Fitting a minibinder to a DUF1858 protein

Our target is a DUF1858 domain-containing protein from Bacteroidota, possibly just one domain of it. Here is its sequence: MKPEINRQILVEDLIRDYPFAGRFLSDRGLQCIICGEPVWGTLEELALDKNYTEQQISELISALNQAAAVS

We start from this helical minibinder of 77 residues: SEEERLRELARRYIRRLREREDEAGRLRILEEMLREMEGMSRAQARIFRREFPLAAMAEGAAFARRIRALLRVVYAR

Folding the sequences together gives this model.
């Protein structure tokens, strides 16, 4: 069974459980570390804070899952 | 200004959390906070989501970690 990355995953859990994710998000303008700590809240909240559209969030989730499957 | 109002709101929530000793009371405050955030515009929520962790960290790393752990519980509900 494939590990699930969804909109409601907490950013801290995403970064902890998928080590590639921090750089992956940073490369897309989603700074996920502030003051040496992962940002608080969900991946969806972080994306919305950076003005991602619903389609962009869906594409982000897809891309993260693809990256997780390849590694 | 709206930014100053939201910054003060974040600080007020942190003060309420700091002043309580019981986890149940803290969870209730955090649930109230999340409900209030649901009523905010995207722009308002962005400011509040930035300011709340900053206010928590200003009270100390151990405190911020504790509040973050409780917030995880509320998100899981």
């Amino acid at each position: 069974m494939k590990p699930e990355i969804n909109r409601q995953i907490l950013v801290e859990d995403l970064i902890r459980d998928y080590p590639f994710a921090g750089r992956f998000l940073s490369d897309r303008g989603l700074q996920c570390i502030i003051c040496g700590e992962p940002v608080w809240g969900t991946l969806e909240e972080l994306a919305l804070d950076k003005n991602y559209t619903e389609q962009q969030i869906s594409e982000l989730i897809s891309a993260l899952n693809q990256a997780a499957a390849v590694s | 200004s709206e930014e100053e109002r939201l910054r003060e709101l974040a600080r007020r929530y942190i003060r309420r959390l700091r002043e309580r000793e019981d986890e149940a009371g803290r969870l209730r405050i955090l649930e109230e906070m999340l409900r209030e955030m649901e009523g905010m515009s995207r722009a308002q929520a962005r400011i509040f989501r930035r300011e709340f962790p900053l206010a928590a960290m200003a009270e100390g790393a151990a405190f911020a970690r504790r509040i973050r752990a409780l917030l995880r519980v509320v998100y899981a509900r």

Nothing here has been measured: the structures and all effects on binding are a model's predictions.

The site on the target combines a loop tryptophan, W40, with acidic residues on helices: E12, D13, E45 and D49. The binder faces it with two helices. From helix 3, F52 and P53 rest against W40, while R46 and R49 reach D49. From helix 4, R68 and L71 also meet W40, R68 and R72 form salt bridges to the acidic E12–D13 patch, and Y75 hydrogen bonds to E45. Each trial mutates the best design so far, which we call the reference, and is compared with it.

Trial 1 is P53Y, and by the model it is far less likely to bind. The binder's proline lies against target W40, whereas the tyrosine variant cannot be placed reliably on the target. A compact ring may fit beside the tryptophan where a long aromatic side chain cannot.

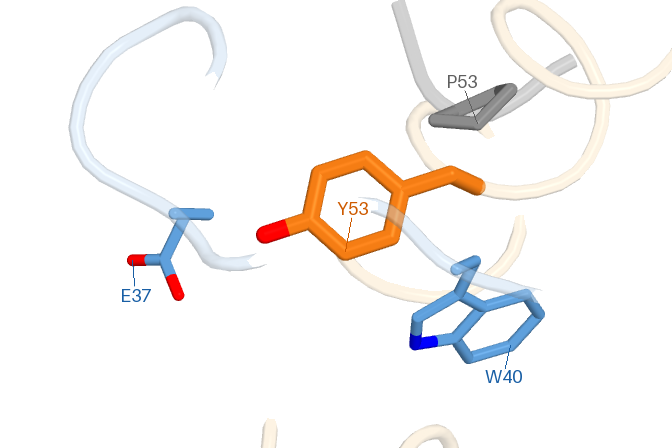
P53Y near target E37 and W40, with the old side chain in gray, the new one in orange and target residues in blue. Each close-up shows one of several predicted models, with close polar atoms joined by dashes; the text counts only contacts that most of the models share.

Trial 2, A64L, also makes predicted binding far less likely. This helix 4 alanine only grazes target W40, and with leucine the model finds no convincing complex. Light contact need not mean spare room, and the added bulk probably crowds the tryptophan.

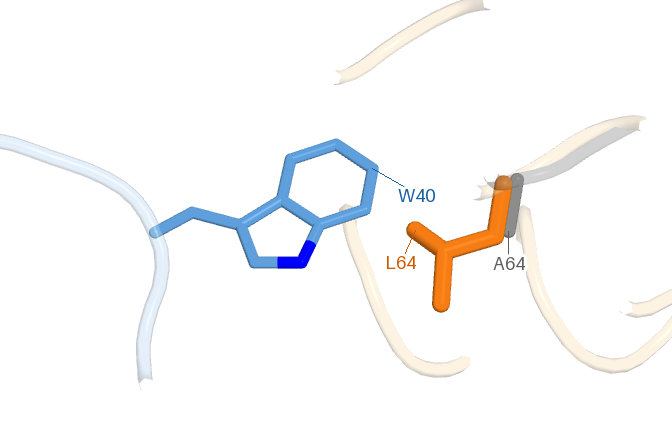
A64L, laid onto the earlier design's pose, with target W40.

With R72H, trial 3, the model finds binding less likely. The binder's arginine touches target L10 and forms salt bridges with E12 and D13, despite the like charge of target R16 nearby. The variant's placement is uncertain, but histidine is shorter and mostly neutral, so it is presumably a poor partner for those acids.

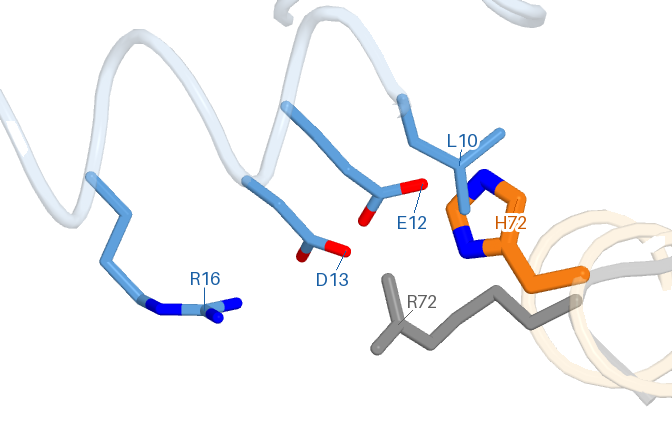
R72H, laid onto the earlier pose, with target L10, E12, D13 and R16.

Trial 4 combines M57K, R68M and R72M, and is less likely to bind, by the model. Binder M57, on helix 3, has no stable contact, but both arginines make salt bridges, and R68 also hydrogen bonds to the backbone of target P38 and V39. Methionine can do neither job. That is a plausible cause, though no dependable complex emerges and the mutations are not separated.

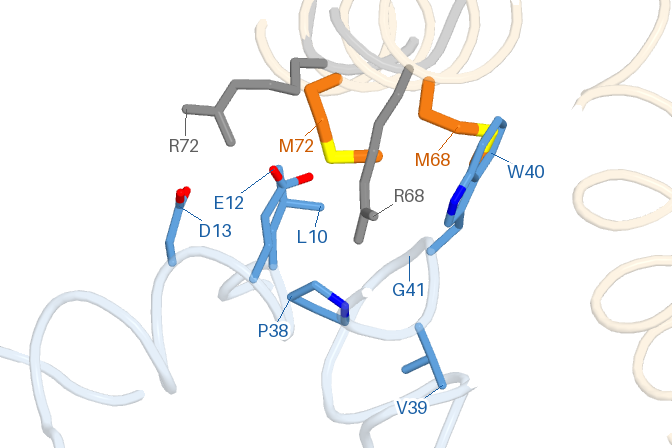
R68M and R72M, laid onto the earlier pose, with target L10, E12, D13 and P38 through G41.

In trial 5, P53L, R65L and Y75N leave the design far less likely to bind in the prediction. Binder R65, on helix 4, has no regular partner, while P53 meets target W40 and Y75 lies across target L10, G41, T42 and E45. Losing the proline is a suspect, given trial 1, but without a trustworthy structure or separate changes we cannot assign blame.

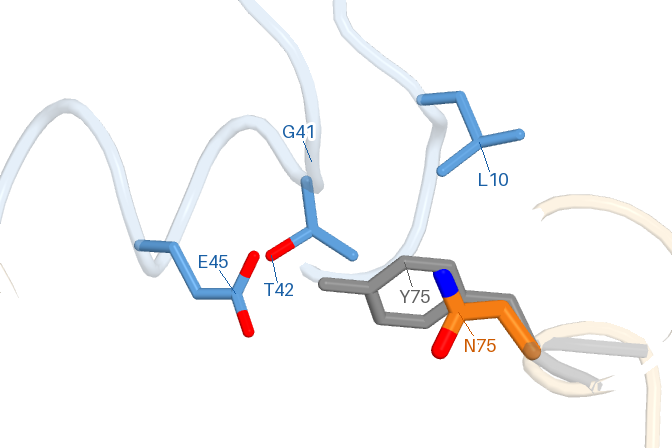
Y75N, laid onto the earlier pose, with target L10, G41, T42 and E45.

Trial 6 pairs F52Y with A56Y, and the modelled likelihood of binding falls sharply. On helix 3, F52 leans on target W40 and A56 just brushes it. The variant finds no clear seat, perhaps because an extra hydroxyl and an extra ring overfill that space.

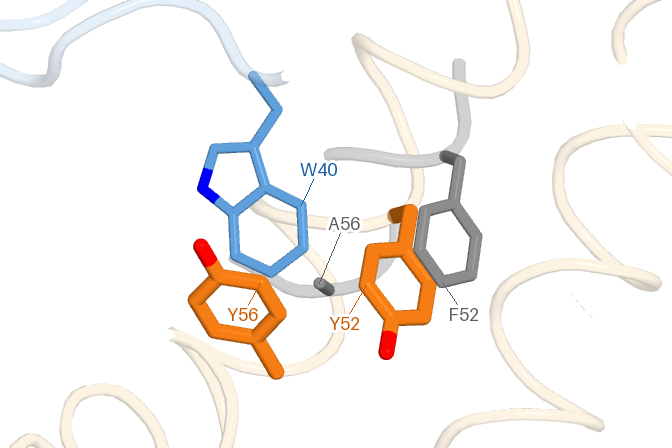
F52Y and A56Y with target W40.

Trial 7 is Y75R, and by the model it is more likely to bind. The tyrosine's broad packing and its hydrogen bond to target E45 give way to a salt bridge with that glutamate. This acidic spot seems to value a complementary charge over aromatic coverage. We carry Y75R forward in the new reference.

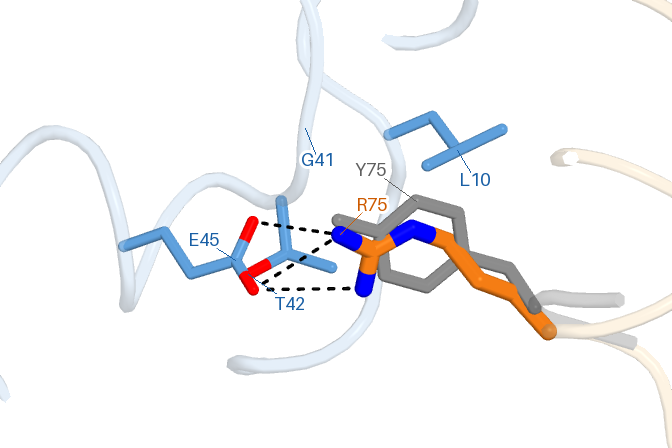
Y75R with target L10, G41, T42 and E45.

Trial 8, A61R, leaves predicted binding about as likely as before. The helix 4 alanine has no lasting contact; arginine makes a salt bridge to target E37, and binder R68 gains packing against target P38. These added contacts bring no clear benefit, so the reference stays.

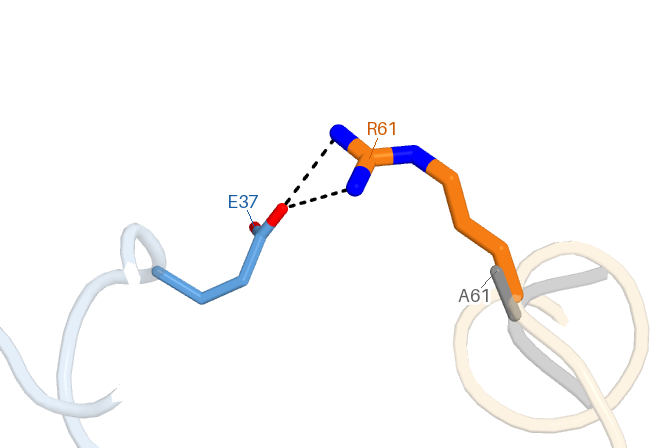
A61R with target E37.

With M57Y, trial 9, the model judges binding far less likely. The methionine has no stable target contact to lose, and the variant cannot be positioned with confidence. The contacts do not explain this result.

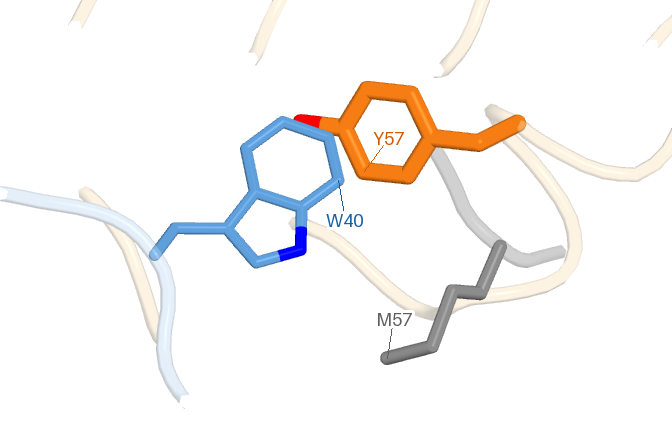
M57Y, laid onto the earlier pose, with target W40.

Trial 10 brings R49H, L71I and R72K, and predicted binding becomes far less likely. In the reference, R49 pairs with target D49, L71 sits against W40, and R72 bridges E12 and D13. The variant has no reliable arrangement. These mutations look conservative, yet histidine gives up most of the charge, isoleucine branches closer to the backbone, and lysine lacks arginine's broad hydrogen bonding tip. Any of them could matter.

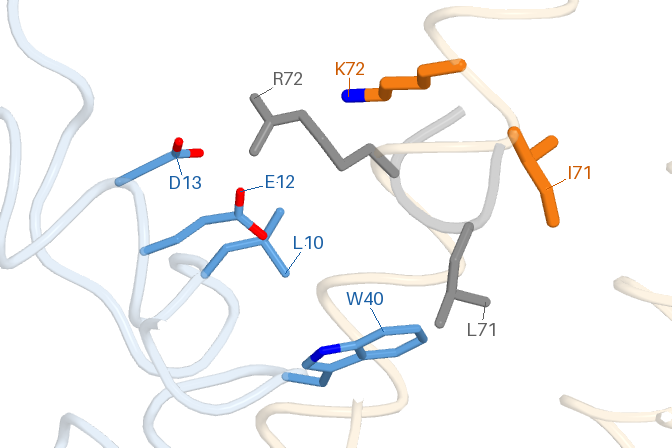
R72K and L71I, laid onto the earlier pose, with target L10, E12, D13 and W40.

A56W and R68A make up trial 11, which is far less likely to bind, by the model. Binder A56 rests against target W40 in this reference, while R68 links target E12, W40 and the loop backbone. No settled complex is predicted. Crowding at 56, the loss of the arginine, or both may be responsible.

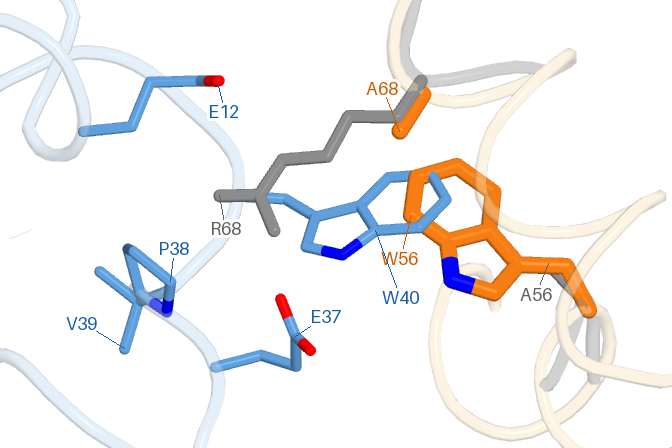
R68A and A56W, laid onto the earlier pose, with target E12 and E37 through W40.

Trial 12 combines M57Y and A61R, and the model finds it more likely to bind. Neither old side chain engages the target steadily. Now Y57 lies against target C35, E37 and W40 and hydrogen bonds to W40, while R61 forms a salt bridge with E37 and a hydrogen bond to the C35 backbone. Binder I67 also gains contact with W40, and R68 packs against E12 and P38.

Recall that, alone, the tyrosine does badly and the arginine makes little difference. Perhaps the arginine holds the target loop where the tyrosine can fit against it. Both mutations join the reference.

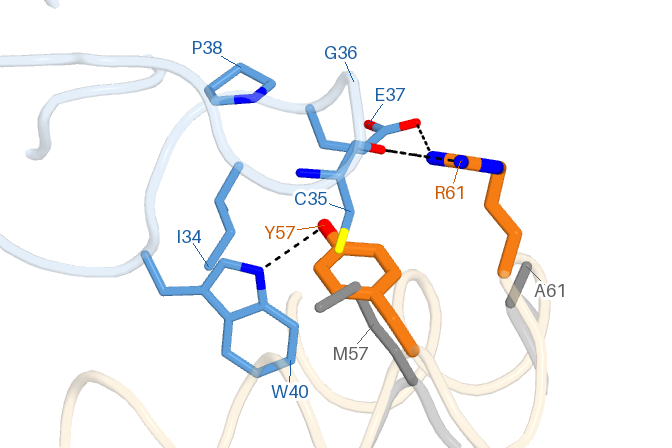
M57Y and A61R with target I34 through P38 and W40.

Trial 13, L54V, lowers the predicted likelihood of binding. In the reference, this helix 3 leucine touches target I34, and valine does not maintain the contact. Being a carbon shorter, it probably falls short of that hydrophobic partner.

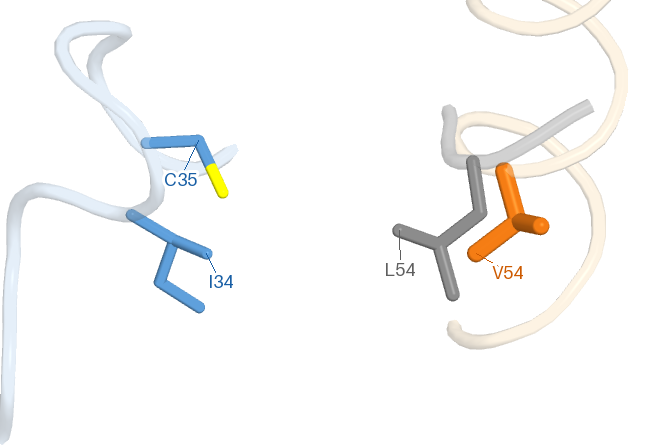
L54V with target I34 and C35.

Trial 14 tries L54R, and it too is less likely to bind, by the model. The contact with target I34 disappears, and binder R68 loses its packing against P38 and its hydrogen bond to the V39 backbone. Length alone seems insufficient, since a charged tip is a poor match for isoleucine.

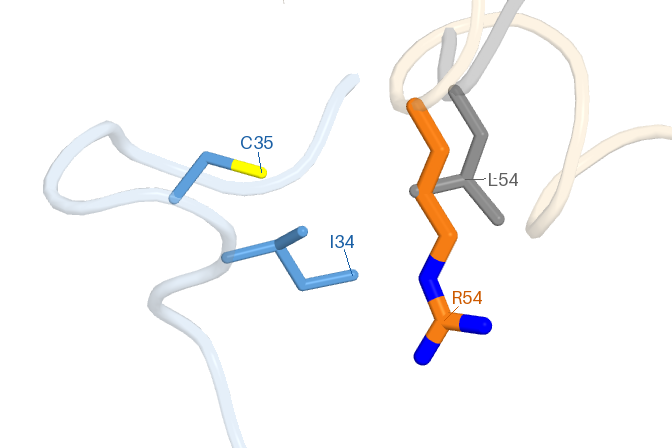
L54R with target I34 and C35.

With P53A, trial 15, binding is far less likely in the model. The proline that meets target W40 is gone, and the complex becomes uncertain. Since tyrosine and alanine both fare badly here, as does leucine in combination, excess bulk cannot be the whole story. Proline's ring shape or its backbone constraint may be what counts.

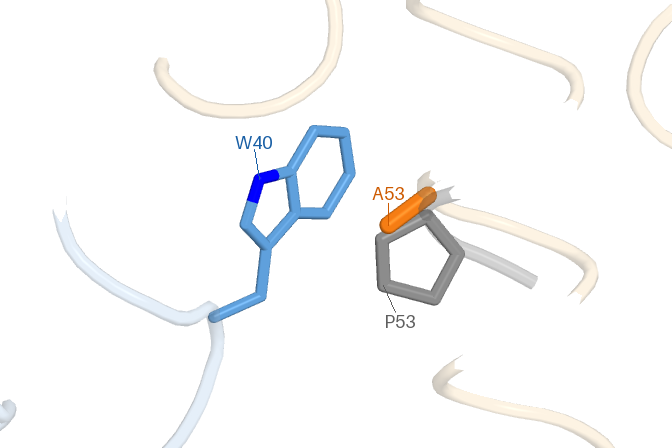
P53A with target W40.

Trial 16 introduces A45K, R50I and L54V, and by the model it is more likely to bind. All lie on helix 3. Position 45 has no steady contact before or after. I50 grazes target I34, which R50 did not engage, and V54 trades leucine's packing for light contact with I34 and C35. Elsewhere, binder R61 gains packing against E37, and R72 settles against E12 and is no longer close to target R16, although R68 loses its P38 packing and V39 hydrogen bond.

L54V alone is unfavorable, so context matters again. Isoleucine may compensate near I34, or a small shift may ease charge repulsion, but no single mutation can take the credit. All three are kept.

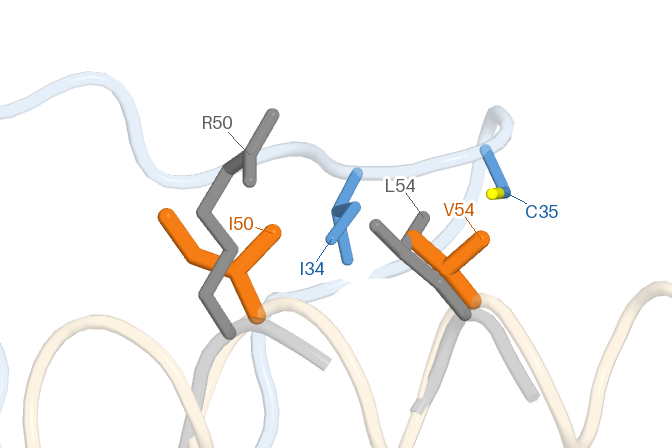
L54V and R50I with target I34 and C35.

That gives us the best design overall, carrying A45K, R50I, L54V, M57Y, A61R and Y75R. By the model, it is far more likely to bind than the start, and its interface is predicted with confidence. Here is its sequence: SEEERLRELARRYIRRLREREDEAGRLRILEEMLREMEGMSRAQKRIFRIEFPVAAYAEGRAFARRIRALLRVVRAR

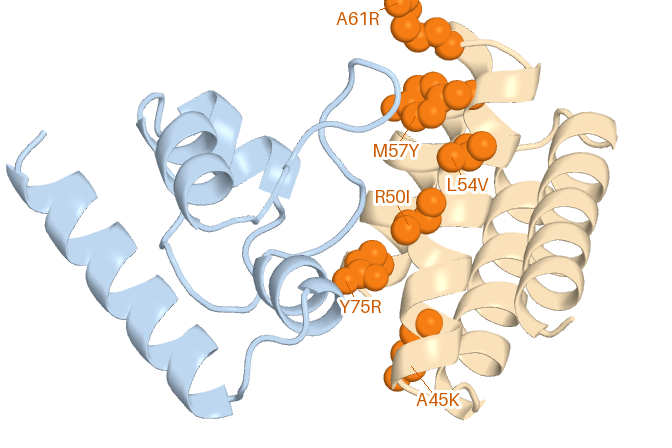
The final complex, with the target in pale blue, the binder in pale orange and side chains that differ from the start as orange spheres.

So what does this target want? The predictions favor a snug pocket around its W40, built from binder F52, P53, A56, Y57, I67 and R68, with proline at 53 and small residues at 56 and 64. Around that pocket, they favor arginines facing the target's acids: R46, R49 and R75 toward the E45 and D49 patch, R68 and R72 toward the E12 and D13 patch, and R61, R65 and R68 toward E37. Tyrosine at 57 is favored together with arginine at 61. Near target I34, the preference is hydrophobic, with leucine at 54, or valine when accompanied by I50 and K45.

The predictions argue against replacing the proline, enlarging the alanines beside W40, putting arginine at 54, or trading the salt-bridging arginines for shorter or neutral side chains.